Interviewer: What chemical problem does this site on a RidA family protein pose for a nanobody?

Designer: It mixes acidic side chains, which are costly to remove from water, with hydrophobic ones that favor burial and a tyrosine that is both aromatic and polar. A binder has to accommodate them all across helices and loops. Every structure and binding outcome we discuss is computed, not measured.

Interviewer: The target sequence is: MTIEYFAESNPATRTLPRSLATKAGDLVFVSGQVARGEDGGIISGGIEAHTRQTLENVAYVLALAGCTLADVVKTTVWLEDARDFEAFNRVYGEFFRDNKPSRSTLQAKNMVGTKIEIEAIAYKP

The starting nanobody, our first running best, is: QLQLVESGGGLVQAGGSMRLSCAASRNIANFLVGWHRQAPGKQRELVAKIIGDLPIYADSVKGRFTISRDNTKNTVYLQMNSLKVEDTAVYYCAARNPATDLRYWGQGTQVTVSS

Predicted structure:
Amino acid sequence: MTIEYFAESNPATRTLPRSLATKAGDLVFVSGQVARGEDGGIISGGIEAHTRQTLENVAYVLALAGCTLADVVKTTVWLEDARDFEAFNRVYGEFFRDNKPSRSTLQAKNMVGTKIEIEAIAYKP
Amino acid sequence: QLQLVESGGGLVQAGGSMRLSCAASRNIANFLVGWHRQAPGKQRELVAKIIGDLPIYADSVKGRFTISRDNTKNTVYLQMNSLKVEDTAVYYCAARNPATDLRYWGQGTQVTVSS
């Protein structure tokens, strides 16, 4: 079995000791994405803006591996503020309308100034 | 390198429809593709984009504009319905390669909506 490694290309993250994603057979593992905008910095705004940007970033990484959000089978979500859970779910549901992945959602202090981090596992046979 | 060429712009009456096309010089199936616009005296703003199969729209155009693409023709489309005077702008096609994170722009096409 050959594992494909997809390198970070964003200047903010390209020196970190991690891959942007890995592909092992039919499974694609997306490193935790945060609310980075096109300039590489964390965007301003609340949890709704951060959730949208983070899920867009997950979708962008999945495209590199030939996948879409429809291929996602599992997400893990870290929220800094548990009070954001309802607003987070409202936006999250816009991105996962059908065939919703299994999910863990936790409150945690993220390593950068983002309100949310999401990692994903996709399956595409 | 990637070249993007927009077409389909012009003059249209308010309430009318218009379809913009963006032809790419190579395969862009894996690219994030989209449309931005810049009205006189304003900053360039996102109109619509596609990430994989996920279309995303600015609030100001939701329900009126539809972004699509035909990967066999390396072409991205913007169908604009129920046009308003405030939609008047130069419309730019954009593509972003996830493998390199490089972003490419077309030269723009003018859309003018008259009352």

In the first round, does the binder attach better after Asp53Phe in its CDR2 loop?

Designer: No, it is predicted to attach far less well. Asp53 rests against target Thr68, and with phenylalanine the binder has no reliably modelled position. A large aromatic ring may suit this polar loop residue poorly, but there are no new contacts to confirm that.

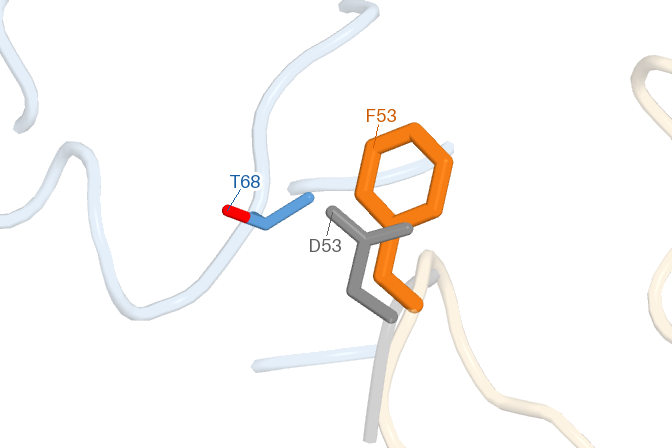
Binder Asp53Phe beside target Thr68, with the old side chain gray, the new one orange and the target residue blue. Only one of the repeated predictions is pictured each time, with dashes for its possible hydrogen bonds; the text goes by what most predictions agree on, which may be fewer bonds.

Interviewer: Where does Asp101Asn, in the binder's CDR3, stand relative to the running best?

Designer: Behind it in predicted binding. Asp101 hydrogen-bonds to target Tyr60, whereas asparagine here makes no consistent contact. Binder Arg96 also loses its hydrogen bond and packing with Tyr60, so in this sequence the carboxylate may help organize the loop around the tyrosine.

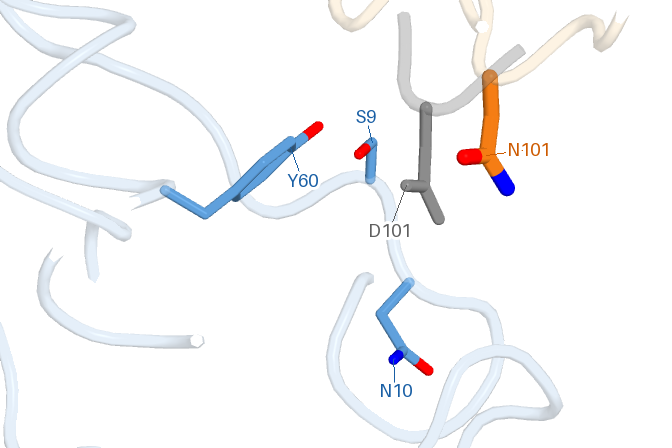
Binder Asp101Asn with target Ser9, Asn10 and Tyr60.

Interviewer: Assess whether Asp53Ser damages binding.

Designer: It does; predicted binding suffers badly. The arrangement that sets Asp53 against target Thr68 gives way to an uncertain one. Since a small polar residue fails as well as a large aromatic one, bulk alone is an unlikely explanation. Aspartate's charge or particular shape may matter.

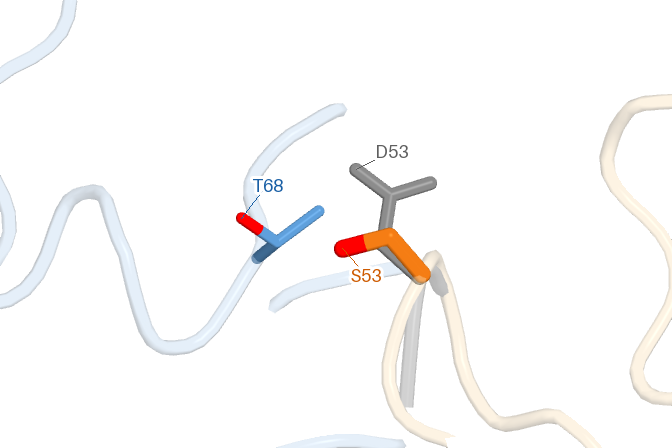
Binder Asp53Ser beside target Thr68.

Interviewer: Is binding impaired by Leu32Tyr in CDR1?

Designer: Yes, severely, in the prediction. Leu32 lies against Tyr60 on a target helix, and the variant cannot be placed with confidence. Two tyrosines can pack well together, but there may be too little room here for another rigid ring.

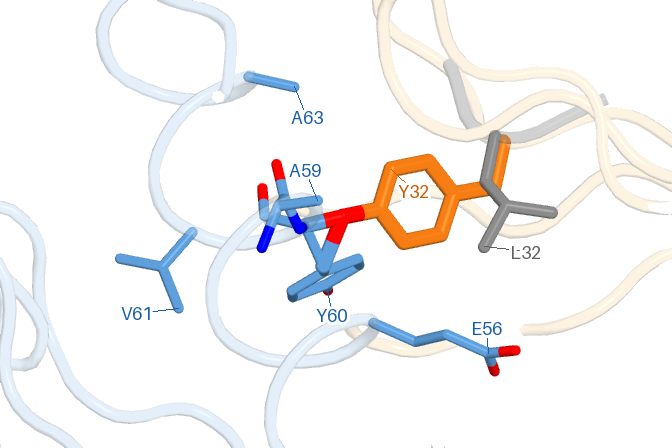
Binder Leu32Tyr with target Glu56, Ala59, Tyr60, Val61 and Ala63.

Interviewer: Does the binder attach better after Val33Ile, next door in CDR1?

Designer: No, it is expected to attach far less well. Neither side chain keeps a contact with the target, yet binder Asp101 loses its hydrogen bond to target Tyr60. I infer an indirect effect, with the extra carbon disturbing how the binder supports CDR3.

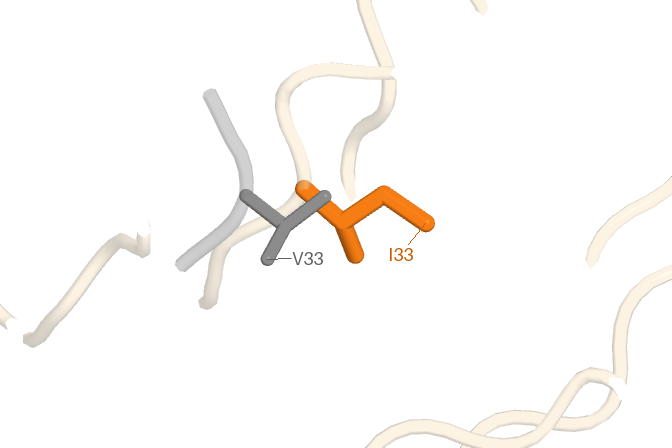
Binder Val33Ile, with no target residue near enough to be drawn.

Interviewer: Where does Arg103Tyr in CDR3 stand against the running best?

Designer: Behind it in computed binding. Arg103 forms a salt bridge with Glu38 in a target loop. Tyrosine still touches that glutamate and hydrogen-bonds to it, but these neutral contacts apparently do not replace the attraction of opposite charges.

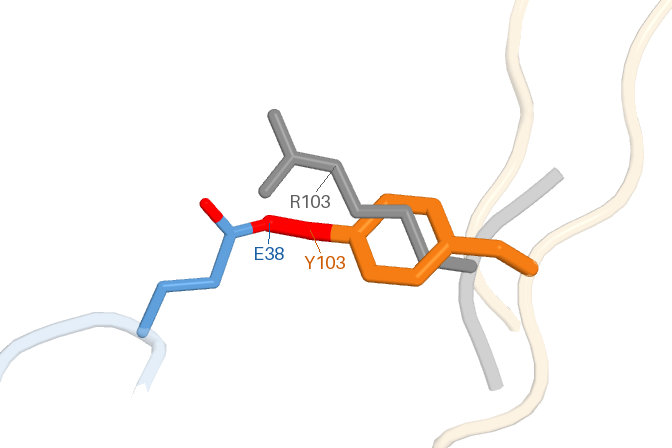
Binder Arg103Tyr beside target Glu38.

Interviewer: Does Leu54Ile in CDR2 damage binding?

Designer: It does; modelled binding suffers greatly. Leu54 nestles against target Phe95, while the isoleucine variant finds no dependable placement. The two residues are equal in size and both hydrophobic, so branching next to the backbone may be what spoils the fit.

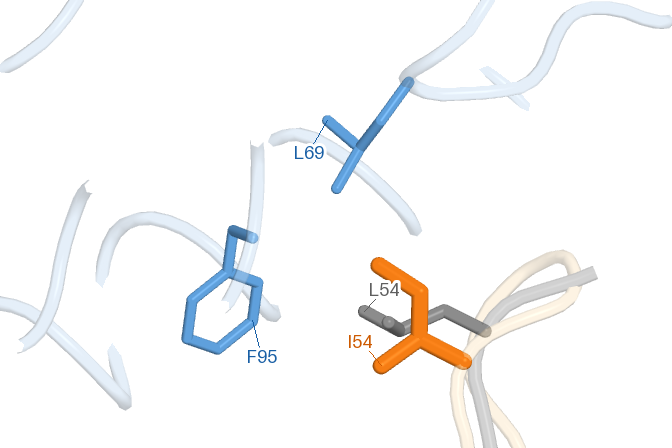
Binder Leu54Ile with target Leu69 and Phe95.

Interviewer: Is binding impaired by Ile51Val, also in CDR2?

Designer: Yes, the predicted loss is large. Ile51 spans Glu56, Ala59 and Tyr60 on the target helix. With valine, one carbon shorter, the binding geometry becomes uncertain, suggesting that isoleucine's full nonpolar reach matters. The starting design remains the running best.

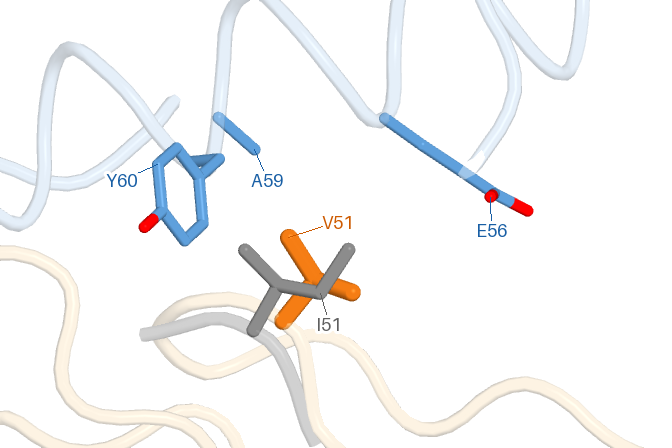
Binder Ile51Val with target Glu56, Ala59 and Tyr60.

Interviewer: Does the binder attach better after Asn97Asp in CDR3?

Designer: Yes, it is predicted to attach better, and this becomes the running best. Position 97 has a backbone hydrogen bond with target Tyr60 both before and after, so the contacts do not explain the gain. The new charge could steady the loop, though that is conjecture.

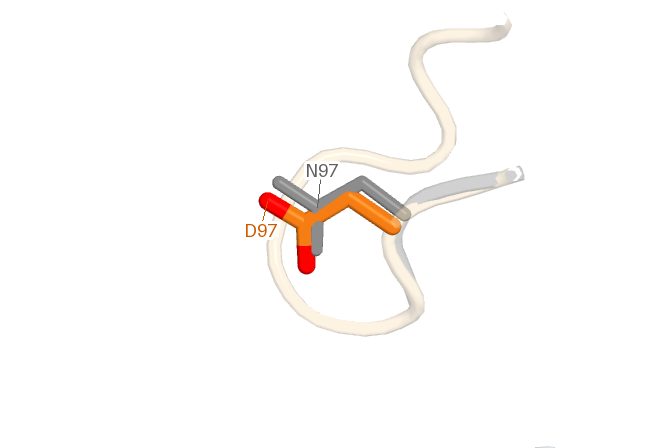
Binder Asn97Asp, shown without target residues.

Interviewer: With Asp97 in place, where does Leu32Glu stand relative to the running best?

Designer: Ahead of it in predicted binding, so it is carried forward too. Like leucine, glutamate leans on target Tyr60, although it also brings a negative charge near target Glu38, which should be unfavorable. Its slim, flexible chain may fit where tyrosine's ring does not, but the contacts leave its advantage over leucine unexplained.

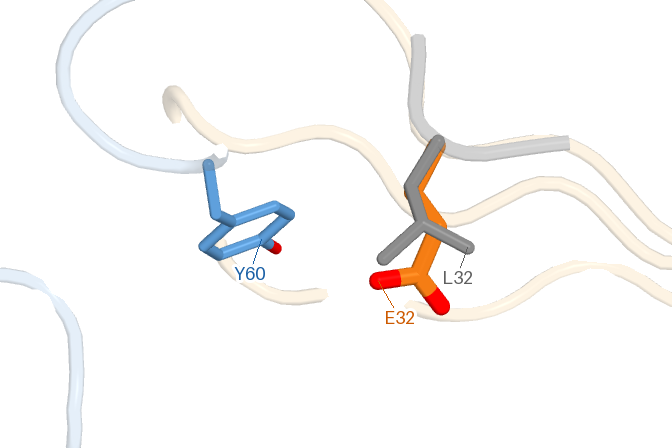
Binder Leu32Glu beside target Tyr60.

Interviewer: Assess whether Thr100Ser in CDR3 damages binding.

Designer: It doesn't; computed binding is stable. Either residue only grazes target Ser9, so threonine's methyl group seems to contribute little. The running best keeps Thr100.

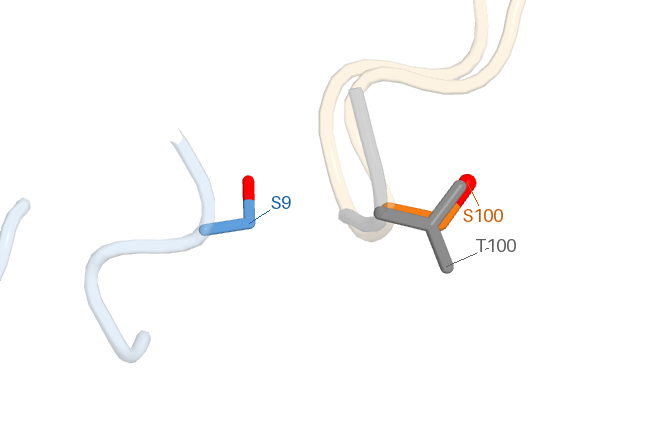
Binder Thr100Ser beside target Ser9.

Interviewer: Is binding impaired by Thr100Asp?

Designer: No, it is predicted to be preserved. Aspartate has the same marginal contact with target Ser9 as threonine, and its charge can probably stay in water at the edge of the interface. Thr100 again stays.

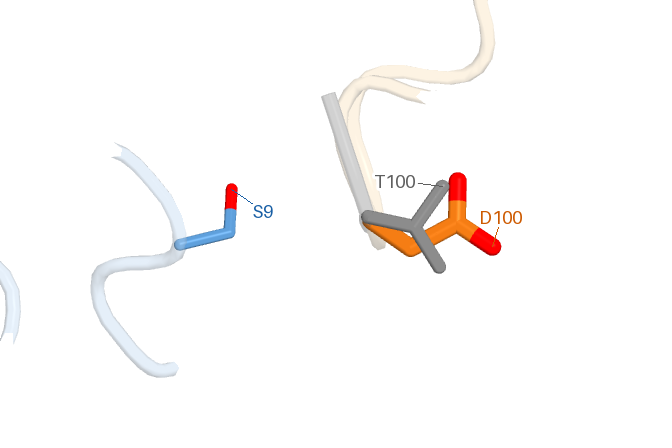
Binder Thr100Asp beside target Ser9.

Interviewer: Does the binder attach better after Ile51Glu?

Designer: No, it is modelled to attach far less well, and no trustworthy bound arrangement emerges. In isoleucine's place against target Glu56, Ala59 and Tyr60, glutamate would probably bury a charge beside another acid. Together with the valine result, this suggests a need for both sufficient size and hydrophobic character.

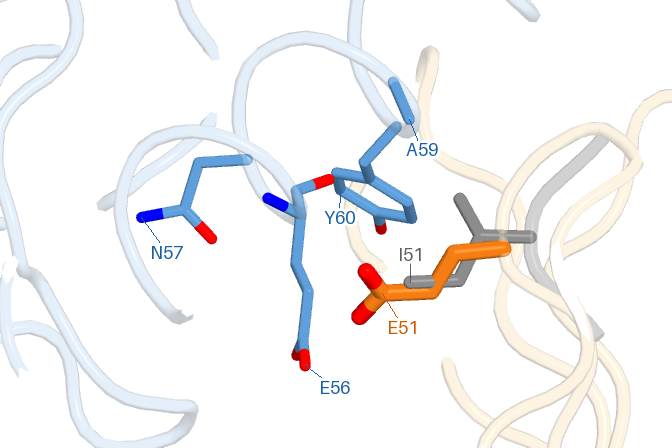
Binder Ile51Glu, overlaid on the earlier design's pose, with target Glu56, Asn57, Ala59 and Tyr60.

Interviewer: Where does Asp101Asn stand in this round, against a running best carrying Leu32Glu + Asn97Asp?

Designer: Ahead of it in predicted binding, and it is kept. This time asparagine retains aspartate's hydrogen bond to target Tyr60, and binder Arg103 adds close packing to its salt bridge with target Glu38.

The same substitution sets the starting design back, so its effect depends on the surrounding sequence. With new acids at binder positions 32 and 97, a charge at 101 may be redundant or repulsive. Both are present, so neither can be singled out as the cause of the reversal.

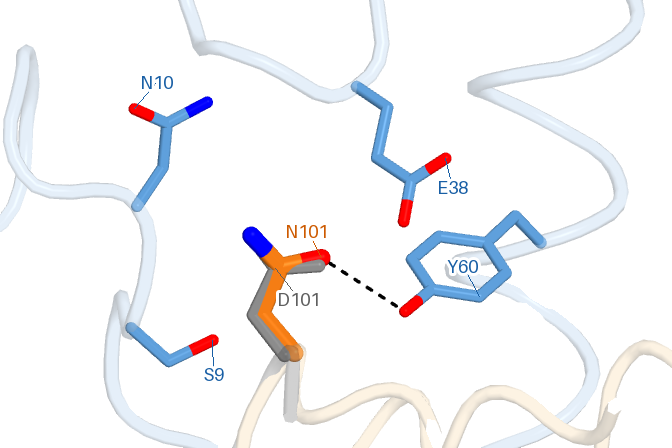
Binder Asp101Asn with target Ser9, Asn10, Glu38 and Tyr60.

Interviewer: Does Leu54Phe damage binding?

Designer: It doesn't; expected binding holds steady. Phenylalanine keeps leucine's contact with target Phe95 and also reaches target Leu69 and Glu94, but the wider footprint brings no clear gain, so Leu54 stays. Unlike isoleucine, both residues are unbranched next to the backbone, which fits the idea that shape matters here.

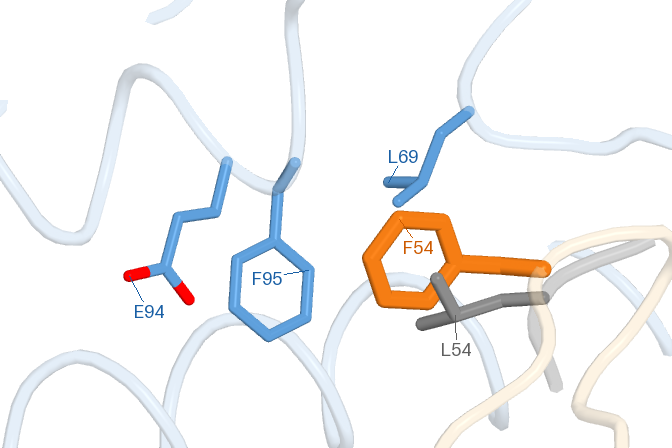
Binder Leu54Phe with target Leu69, Glu94 and Phe95.

Interviewer: Is binding impaired by Asn101Gln?

Designer: Yes, predicted binding falls sharply. Asn101 hydrogen-bonds to target Tyr60, while the glutamine variant has no well-defined position on the target. Glutamine offers the same amide on a longer chain, so it may overshoot a spacing that asparagine and aspartate can both meet.

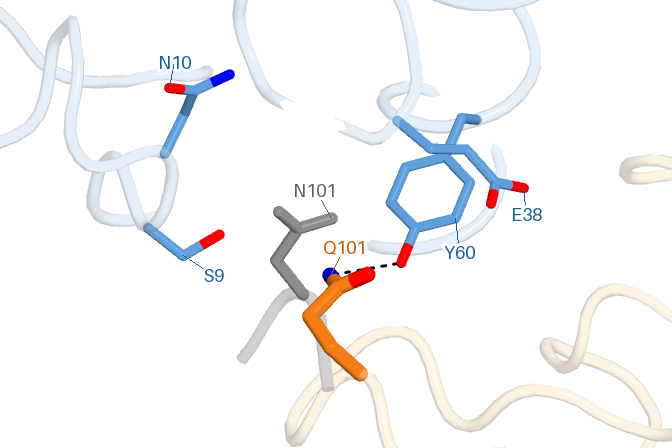
Binder Asn101Gln with target Ser9, Asn10, Glu38 and Tyr60.

Interviewer: Does the binder attach better after Arg103Trp?

Designer: No, it is predicted to attach far less well. Arg103 lies along target Glu38 and pairs with its charge, and with tryptophan the complex cannot be modelled reliably. As with tyrosine, losing the positive charge is a likely cost, and the larger ring may add crowding.

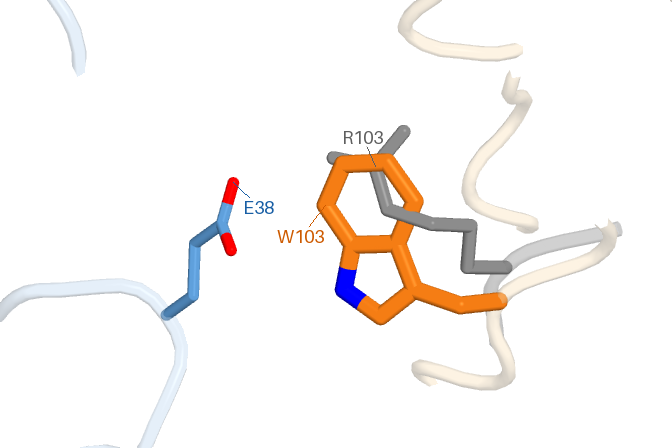
Binder Arg103Trp beside target Glu38.

Interviewer: Where does Ala99Ser in CDR3 stand relative to the running best?

Designer: About level with it in computed binding. Alanine and serine both just brush target Ser9 and Leu64, and the added hydroxyl appears to find no useful partner. Ala99 stays.

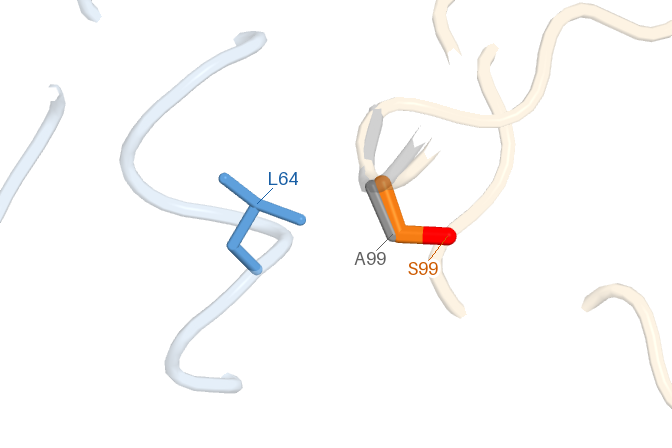
Binder Ala99Ser beside target Leu64.

Interviewer: Which design is best overall?

Designer: The one carrying Leu32Glu + Asn97Asp + Asp101Asn. It is predicted to bind far better than the start, and its interface is modelled with confidence.

Its sequence is: QLQLVESGGGLVQAGGSMRLSCAASRNIANFEVGWHRQAPGKQRELVAKIIGDLPIYADSVKGRFTISRDNTKNTVYLQMNSLKVEDTAVYYCAARDPATNLRYWGQGTQVTVSS

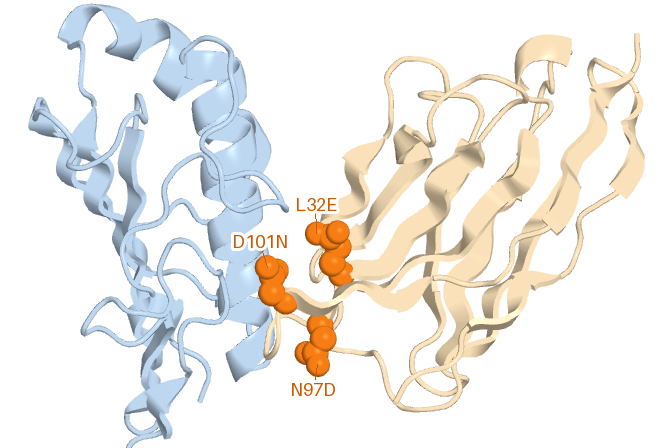
The whole final complex, with the target pale blue, the binder pale orange and the side chains from Leu32Glu + Asn97Asp + Asp101Asn as orange spheres.

Interviewer: What does this target want from a binder?

Designer: The predictions favor surrounding target Tyr60. Binder Glu32, Ile51, Arg96 and Pro98 lie against it, while Arg96 and Asn101 hydrogen-bond to it and Asp97 shares a backbone hydrogen bond with it. They favor isoleucine at 51, glutamate at 32, aspartate at 97 and a short polar residue at 101, where asparagine is preferred once those two acids are present.

Around that center, the modelled interface meets the target's acids with positive charges: binder Lys49 pairs with target Glu56, and binder Arg96 and Arg103 with target Glu38. Of those, only Arg103 is tested by substitution. The predictions also favor binder Asp53 against target Thr68, and leucine or phenylalanine at binder position 54 against target Phe95.

In the binder, they argue against tyrosine at 32, isoleucine at 33 or 54, a shorter or acidic residue at 51, serine or phenylalanine at 53, a longer amide at 101 and aromatic rings at 103. Positions 99 and 100 tolerate the small polar residues tried without benefiting, whereas close to target Tyr60, a single carbon more or less can cost much of the predicted binding.